Nanobody recognition of the restriction enzyme MthTI

The target is MthTI, a type II restriction enzyme from Methanothermobacter thermautotrophicus. The site considered here lies toward its C-terminus, where a beta strand is flanked by helices and loops. The binder is a nanobody (VHH) of 119 residues.

Target sequence: MSNLLQAIMNIKSIQERNLGSYKGVQDSKNRMNQMGVTLEVFLKDAFCNTFDIENKDLVYSEYFSYLGNQNNPPDMILKGGDAVEVKKITGIKTSIQLNSSYPKSKLFVSDSRITEACKNCEDWEVKDIIYAIGTIPNRVLKLMFFVYGDCYAASPSIYQRIVEEVKGGLHSTGLEFSETNELGRINRVDPLGITDLRVRGMWIIKHPIKVFKNIIPPESIKNNNFNLIALMKAEKYKQFPKKDRKRIEAEDNIEVTDVKIKDPDNPAKLLDSVLVRYDEI

Starting nanobody sequence: EVQLVESGGGVVQPGGSLRLSCAASGFTFKSYWMSWVRQAPGKGPEWVSRISGKGGYTLYADSVKGRFTISRDNSKNTLYLQMNSLRPEDTALYYCARWTYESKTFDSSSQGTLVTVSS

Computed backbone of the complex, before any changes:
Amino acid sequence: MSNLLQAIMNIKSIQERNLGSYKGVQDSKNRMNQMGVTLEVFLKDAFCNTFDIENKDLVYSEYFSYLGNQNNPPDMILKGGDAVEVKKITGIKTSIQLNSSYPKSKLFVSDSRITEACKNCEDWEVKDIIYAIGTIPNRVLKLMFFVYGDCYAASPSIYQRIVEEVKGGLHSTGLEFSETNELGRINRVDPLGITDLRVRGMWIIKHPIKVFKNIIPPESIKNNNFNLIALMKAEKYKQFPKKDRKRIEAEDNIEVTDVKIKDPDNPAKLLDSVLVRYDEI
Amino acid sequence: EVQLVESGGGVVQPGGSLRLSCAASGFTFKSYWMSWVRQAPGKGPEWVSRISGKGGYTLYADSVKGRFTISRDNSKNTLYLQMNSLRPEDTALYYCARWTYESKTFDSSSQGTLVTVSS
């Protein structure tokens, strides 16, 4: 079974071997979306330690219970473990587009946006979700930020309350509506009745570098060749196998630090958390 | 320590009216959407109406639409249901509950208030 601590160790190993460059291209003829495919393949290889293996699909099938190949979340589920959602951006601190899905503190099997294959890949009701956010300027991975959803996103009720208020406001306009999974669709808004307006929630979230600047000083990442940062609650860190925790804590060039972060549901509360850093200068 | 206490039920003739109240304590009332749910004798619970935290948006089951009006007073932490043109099929135990999106279930811990519509 794989986990985030193993993935961090595997990324460290490949970075030291390759001096900070990722070349996850599998077939030059099929590099239609090189950056996005490269990051997702890079992360699969990180969890499986398959960077240099030709028959990756067999190993992937041993480590993942679900691999997404559509725009449905999540991108992957580790067997008996966490869900992972991959986001690629080209600029440091660029806001992250989530499209029509608000950010998730946890992944629930009841979520209407996940596939039946994802619901049935294991016997599960709730999973932790990792947002794996890669900053890739000029096709080079400069920052890999792993943040658990419950450190970063509020509870669903907070976002759903906003959605219901917006939907209610649209219905109060007195215009003709149809049922939709979006915020709303307002039909026949023009005098000829030939124009419909689709109303979508296009969610964005601040990059975790900006959100957590109080525990990650900007000068500590500036001018580095590569930064890996992982943020999780202390209780989550303690749930990893002791051998994996001891292995990562023994590395001279990995810092594992106890930190406090604001509770996404109530900024007056602090959460005991663990920050893991691997910085390649 | 969430507490929801319903009142205002009673016996009324068909076509009559009643106003139910729900006094809330132990949580930030204005931050929650609230619902009325009813349970007729020998039947499962039936959703009746829902209101947004600020009170600007209301939803009704088809069986009560046009006859019932949900409202709230956030300064008094009180939820209301005005029931007009009552019918025998409205006979039920009525509860108030917080609406939560996470479970899509009603979070109720109250005894309810009994409404009986009979001649």
């Amino acid at each position: 079974m794989s986990n985030l601590l193993q993935a961090i160790m595997n990324i460290k190993s490949i970075q030291e071997r390759n001096l900070g460059s990722y070349k996850g291209v599998q077939d030059s003829k099929n590099r239609m979306n090189q950056m996005g495919v490269t990051l997702e393949v890079f992360l699969k290889d990180a969890f499986c330690n398959t960077f240099d293996i030709e028959n990756k699909d067999l190993v992937y099938s041993e480590y993942f219970s679900y691999l997404g190949n559509q725009n449905n979340p999540p991108d992957m589920i580790l067997k008996g473990g966490d869900a992972v959602e991959v986001k690629k951006i080209t600029g440091i601190k660029t806001s992250i587009q989530l499209n029509s899905s608000y950010p998730k503190s946890k992944l629930f099997v009841s979520d209407s946006r996940i596939t039946e294959a994802c619901k049935n890949c294991e016997d599960w009701e709730v999973k932790d979700i990792i947002y794996a956010i890669g900053t890739i300027p000029n096709r080079v991975l400069k920052l890999m930020f792993f943040v658990y959803g419950d450190c970063y996103a509020a509870s669903p009720s907070i976002y759903q309350r906003i959605v219901e208020e917006v939907k209610g406001g649209l219905h109060s306009t007195g215009l003709e509506f149809s049922e939709t999974n979006e915020l709303g669709r307002i039909n026949r808004v023009d005098p000829l009745g030939i124009t419909d307006l689709r109303v979508r929630g296009m969610w964005i979230i601040k990059h975790p570098i900006k959100v957590f600047k109080n525990i990650i000083p900007p000068e500590s990442i500036k001018n580095n060749n590569f930064n890996l940062i992982a943020l999780m609650k202390a209780e989550k860190y303690k749930q990893f196998p002791k051998k994996d925790r001891k292995r990562i804590e023994a590395e001279d060039n990995i810092e594992v630090t106890d930190v406090k972060i604001k509770d996404p549901d109530n900024p007056a509360k602090l959460l005991d958390s663990v920050l893991v850093r691997y910085d390649e200068i | 320590e969430v507490q929801l206490v319903e009142s205002g039920g009673g016996v009324v003739q068909p076509g009559g009216s009643l106003r139910l109240s729900c006094a809330a304590s132990g949580f930030t009332f204005k931050s929650y959407w609230m619902s009325w749910v009813r349970q007729a004798p020998g039947k499962g619970p039936e959703w009746v109406s829902r209101i947004s935290g600020k009170g600007g948006y209301t939803l009704y089951a088809d069986s009560v639409k046009g006859r019932f009006t949900i409202s709230r007073d956030n300064s008094k932490n009180t939820l209301y249901l005005q029931m007009n043109s009552l019918r025998p099929e409205d006979t039920a135990l009525y509860y108030c509950a917080r609406w939560t999106y996470e479970s899509k279930t009603f979070d109720s811990s109250s005894q309810g208030t009994l409404v009986t519509v009979s001649s």

The target strand runs from E255 to K262 and includes T257, D258 and K260. An acidic stretch, E249 to D252, precedes it. Nearby are a loop bearing N214, I215 and P217, the helix residue S220, and the strand residues L270, R277 and D279. Numbering is sequential along each chain and follows no antibody scheme.

Every structure and outcome described here is computed, and none rests on a binding measurement. Each design is made from, and compared with, the best one so far, called the baseline. The first baseline is the starting nanobody, which has no reliable placement on the target.

1. Y57H, in the nanobody's second binding loop (CDR2), is predicted to bind just as poorly as the start. A smaller, more polar ring replaces the phenol, but neither version settles on the target, so there are no dependable contacts to compare. The mutation is dropped.

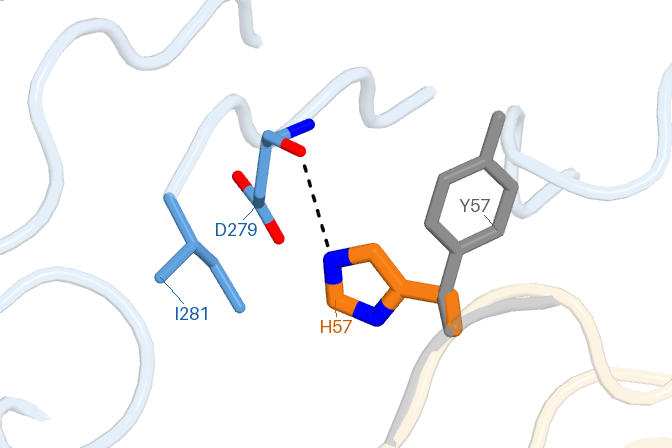
Y57H is shown near target D279 and I281, with the old side chain in gray, the new one in orange and target residues in blue. Throughout, dashed lines are the polar contacts of just the one model drawn; some don't hold up in repeat predictions, and the text doesn't count them.

2. W33D+E102Q is expected to make no difference. The mutations replace a large aromatic group in CDR1 with a short acid and remove a negative charge from CDR3. The placement remains uncertain, and the starting sequence stays the baseline.

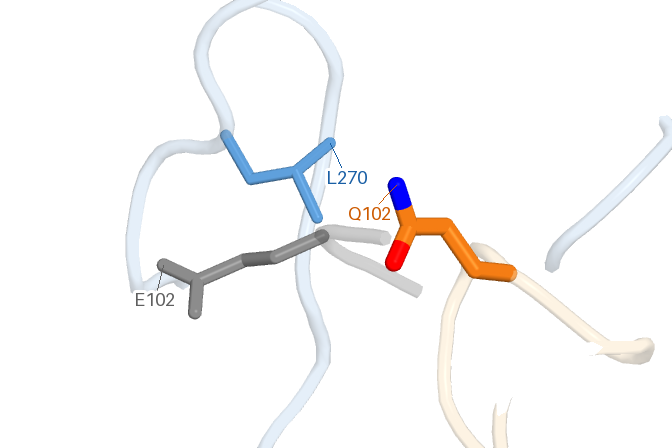
E102Q appears beside target L270, with the old binder superimposed on the new pose.

3. W33E+G56S+T100I+S103D is predicted to bind better. The nanobody now takes up a defined position. In CDR3, I100 rests against target K260, and their main chains form a hydrogen bond, as neighbouring beta strands do. In CDR2, S56 makes both backbone and side-chain hydrogen bonds with target E255; a small hydroxyl group suits a carboxylate, and glycine has none to offer. Binder E33 and D103 only graze target T257 and N214, respectively. The bonds near either end of the strand plausibly anchor the complex, although removing the bulky W33 may also matter, and no mutation is isolated. All four pass into the new baseline.

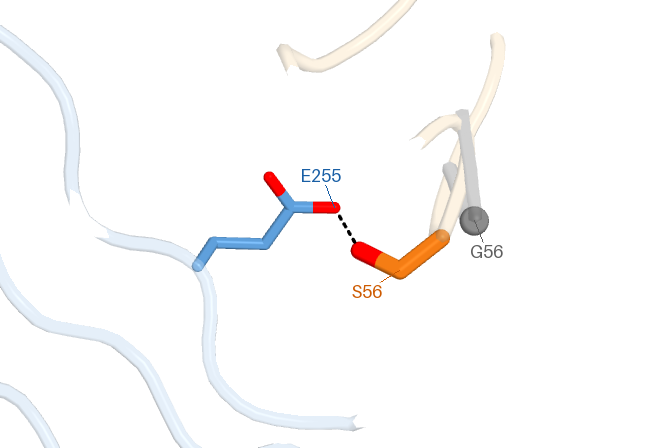
G56S is drawn with target E255, with the old binder overlaid on the new pose.

4. E33W+E102G+D107Q is expected to hurt. In the baseline, binder E33 lightly brushes target T257, E102 lies against target N214 with a backbone hydrogen bond, and D107 has no lasting partner on the target. With the mutations, the defined placement disappears. The returning tryptophan may be hard to accommodate, but the two CDR3 changes cannot be excluded as causes. Design 3 remains the baseline.

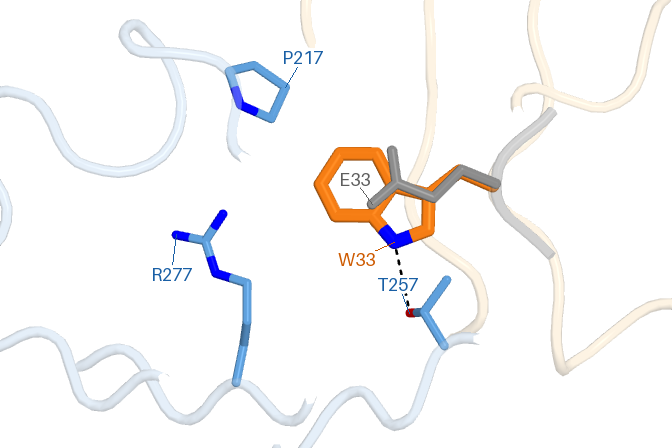
E33W is shown among target P217, T257 and R277.

5. S31K+I100F is expected to be a much stronger binder. Both positions keep their main-chain hydrogen bonds to the target strand, 31 with D258 and 100 with K260. In CDR1, K31 adds a salt bridge to D258, which serine cannot form. F100 lies against K260 as isoleucine did, and its flat ring may suit the lysine's hydrocarbon stem better. Elsewhere, binder Y32 gains a hydrogen bond to D258, while binder R50 loses contact with target P217. Charge pairing, improved packing or both could account for the gain. This design becomes the baseline.

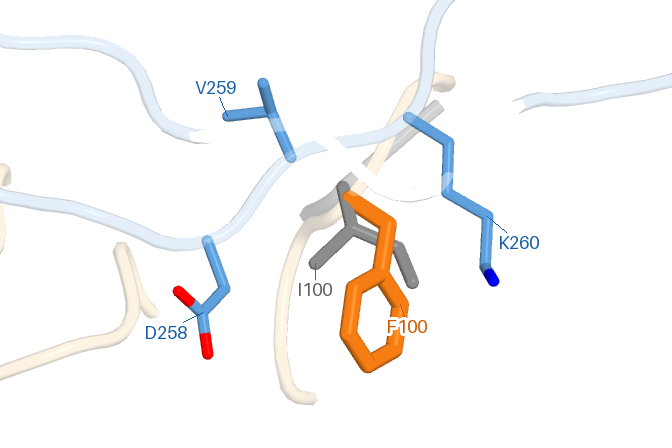
I100F is seen alongside target D258, V259 and K260.

6. L59Y+K104T is predicted to weaken binding greatly. Binder L59, at the end of CDR2, sits against target P217 and E219; tyrosine keeps both contacts and extends to S220. Position 104 has no consistent target contact before or after. Binder Y57 leaves S220 for target E255 and D279, the hydrogen bond from Y32 to target D258 breaks, and binder W99 parts from target N214. The larger side chain may disturb its neighbours, and K104T may act indirectly through the shape or charge of CDR3. Neither is retained here.

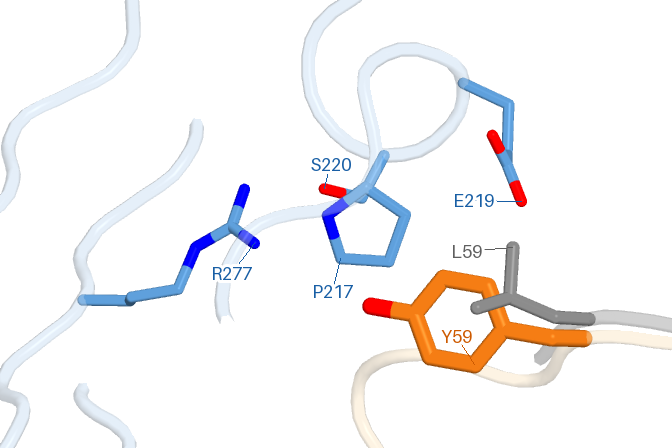
L59Y is pictured with target P217, E219, S220 and R277.

7. K30S+E33W+L59Y+F106D+D107Q is expected to reduce affinity. The nanobody shifts on the site, with W33 against target P217 and T257, and Y59 leaving P217 to lie along target E219 and S220 and hydrogen-bond to N224. S30 gives up the faint contacts of K30 with target E249, V256 and T257, while positions 106 and 107 still have no stable partner. Binder W47 and R50 gain contacts, but Y32 loses both its packing and its hydrogen bond with target D258. The added contact around P217 apparently fails to repay the rearrangement, and design 5 stands.

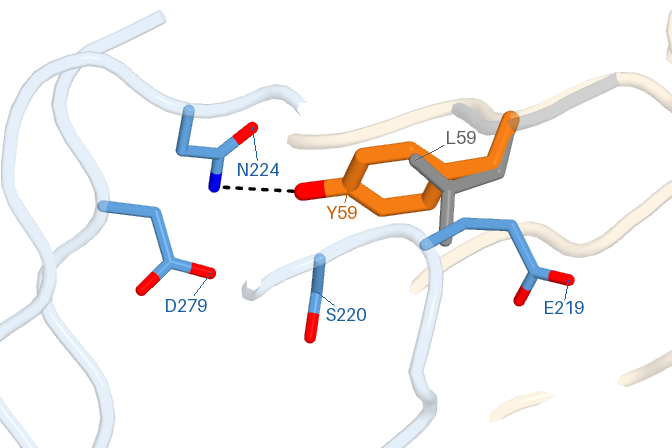
L59Y is shown with target E219, S220, N224 and D279, with the old binder superimposed on the new pose.

8. L59Y alone is predicted to bind worse. Tyrosine again adds target S220 to the P217 and E219 contacts of leucine. Binder E33 and Y57 come to rest on target T257 and E255, respectively, and binder R50 hydrogen-bonds to the backbone of target N214. These gains do not explain the decline. The single mutation does show that this baseline prefers leucine, and it suggests that K104T adds to the larger loss in design 6. The baseline is unchanged.

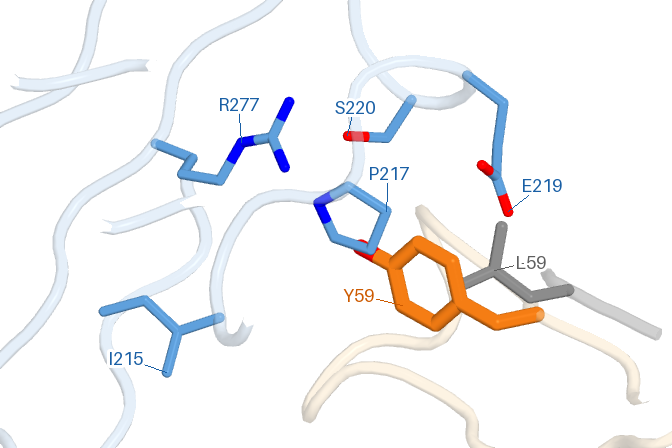
L59Y is drawn amid target I215, P217, E219, S220 and R277.

9. L59Y+T105L+F106D+D107Q is expected to be a far weaker binder. The contacts of L59 with target P217 and E219 give way to a complex with no trustworthy arrangement. None of the three CDR3 residues engages the target steadily in the baseline, so any harm beyond that of L59Y is probably indirect. Exchanging the hydrophobic F106 for an acid could, for example, unsettle the loop's own packing. The set is discarded.

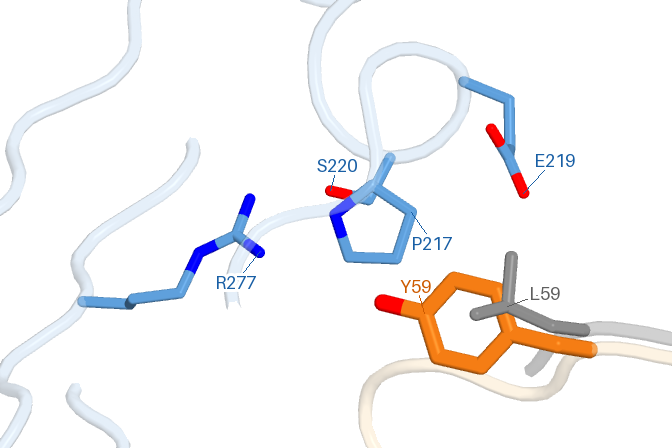
The view shows L59Y and target P217, E219, S220 and R277.

10. L59Y+F100I+E102G+T105L is predicted to weaken binding. G102 forms a main-chain hydrogen bond with target N214, whereas E102 has no persistent contact in this baseline. I100 preserves the interactions of F100 with target K260, Y59 trades target E219 for S220, and L105 finds no partner. Binder Y57 turns toward target E255 and R277, while Y32 loses its bond to D258 and W99 its contact with N214. The new backbone bond seems insufficient to offset the other changes, among them the loss of the ring at position 100. Design 5 is still the baseline.

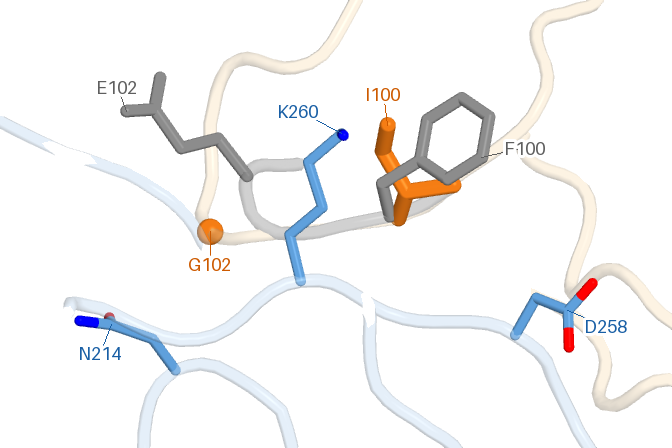
F100I and E102G are shown with target N214, D258 and K260.

11. K30S+L59Y+E102G+D107Q is expected to enhance affinity. G102 again pairs its main chain with target N214, and Y59 lies on target P217 and S220. S30 only skims target V256 and T257, and Q107, like D107, makes no lasting contact. Binder S52 and Y57 close against target E255, with Y57 leaving S220 and bonding to target D279; W99 loses its contact with N214. Unlike design 10, this one keeps F100 and the bond from Y32 to D258. Glycine's flexibility plausibly lets CDR3 meet N214, but designs 4 and 10 show that it is not sufficient. All four mutations enter the baseline, including L59Y, which is unfavorable on its own in design 8.

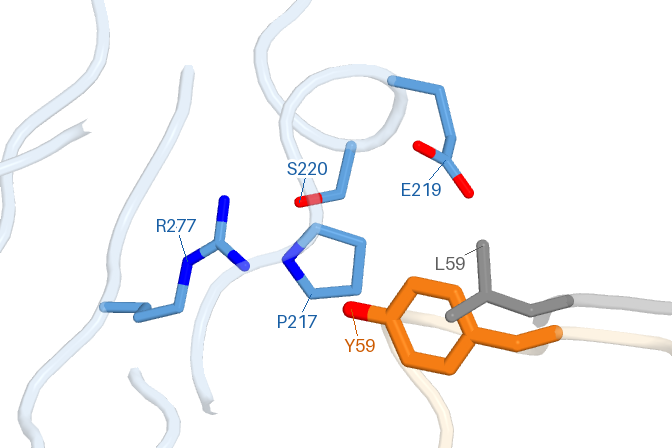
L59Y appears next to target P217, E219, S220 and R277.

12. E33W+F106D is predicted to bind worse. Tryptophan covers target P217 in addition to the T257 that glutamate touches, while position 106 remains without a steady contact. Binder K31 loses the salt bridge it makes with target E249 in this baseline and comes close to the like charge of target K238. The bond from Y32 to target D258 is lost, as is the contact of binder K54 with target D252. The indole may displace CDR1, although its effect cannot be separated from that of F106D. Neither mutation is kept.

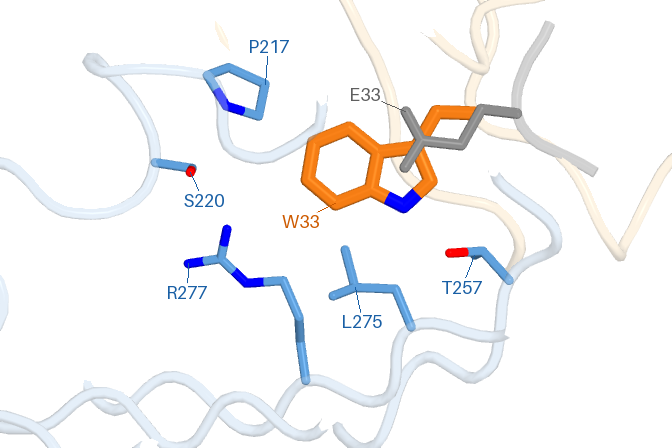
E33W is pictured with target P217, S220, T257, L275 and R277.

13. G102Q is expected to reduce affinity sharply. Glutamine keeps a backbone hydrogen bond with target N214, bonds to the backbones of target V211, K260 and K262, and presses against F212 and I261. Yet the other loops lose interactions: binder Y32 with target D258, K54 with D252, and G55 with E255. A likely reading is that making room for this side chain pulls CDR1 and CDR2 out of alignment, at a cost greater than the local gain. Glycine stays.

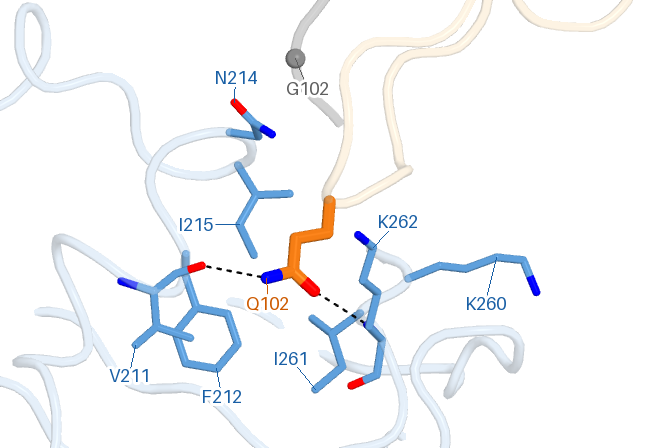
G102Q is shown with target V211, F212, N214, I215 and K260 to K262, with the old binder overlaid on the new pose.

14. T105F is predicted to leave binding about the same. The phenyl ring reaches target K260 and L270, where threonine has no regular contact, and binder Y57 regains target S220. Meanwhile, binder K31 loses its salt bridge to target E249, and S52 its packing against E255. The gains and losses appear to cancel, and the mutation is not adopted.

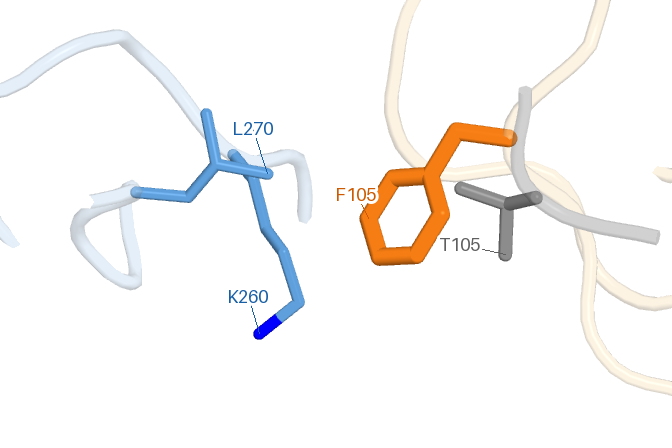
T105F is drawn beside target K260 and L270.

The best design overall is design 11, which differs from the start by K30S+S31K+W33E+G56S+L59Y+T100F+E102G+S103D+D107Q. It is predicted to bind far better than the starting nanobody, and its interface is modelled with confidence.

Final nanobody sequence: EVQLVESGGGVVQPGGSLRLSCAASGFTFSKYEMSWVRQAPGKGPEWVSRISGKGSYTYYADSVKGRFTISRDNSKNTLYLQMNSLRPEDTALYYCARWFYGDKTFQSSSQGTLVTVSS

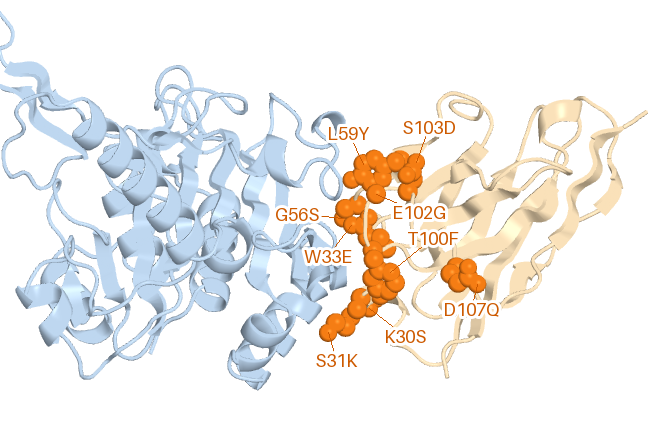
The whole final complex is shown with the target in pale blue, the binder in pale orange and the side chains that differ from the start as orange spheres.

The predictions favor a binder that holds the target strand along its length. Binder positions 31 and 100 make main-chain bonds to target D258 and K260, and do best as a pair with lysine at 31, within reach of target acids, and phenylalanine at 100. Binder residues 52 to 56 surround target E255 with backbone and serine hydrogen bonds, so small polar residues and glycine suit this loop, with K54 reaching the backbone of target E249, E251 and I254. Aromatic residues fill out the interface: Y32 bonds to target D258, Y57 to D279 and Y101 to N214, while W99 rests on I215. Glycine is the preferred residue at 102, where the main chain meets target N214.

The predictions disfavor replacing that glycine with glutamine and, less certainly because they are never tested alone, tryptophan at 33 and aspartate at 106. Tyrosine at 59 appears in an improved design only alongside other mutations. Extra local contact is a poor guide at this site: several designs that gain it lose the hydrogen bond from Y32 to D258 and are expected to be weaker binders. The favored changes keep all three loops seated together.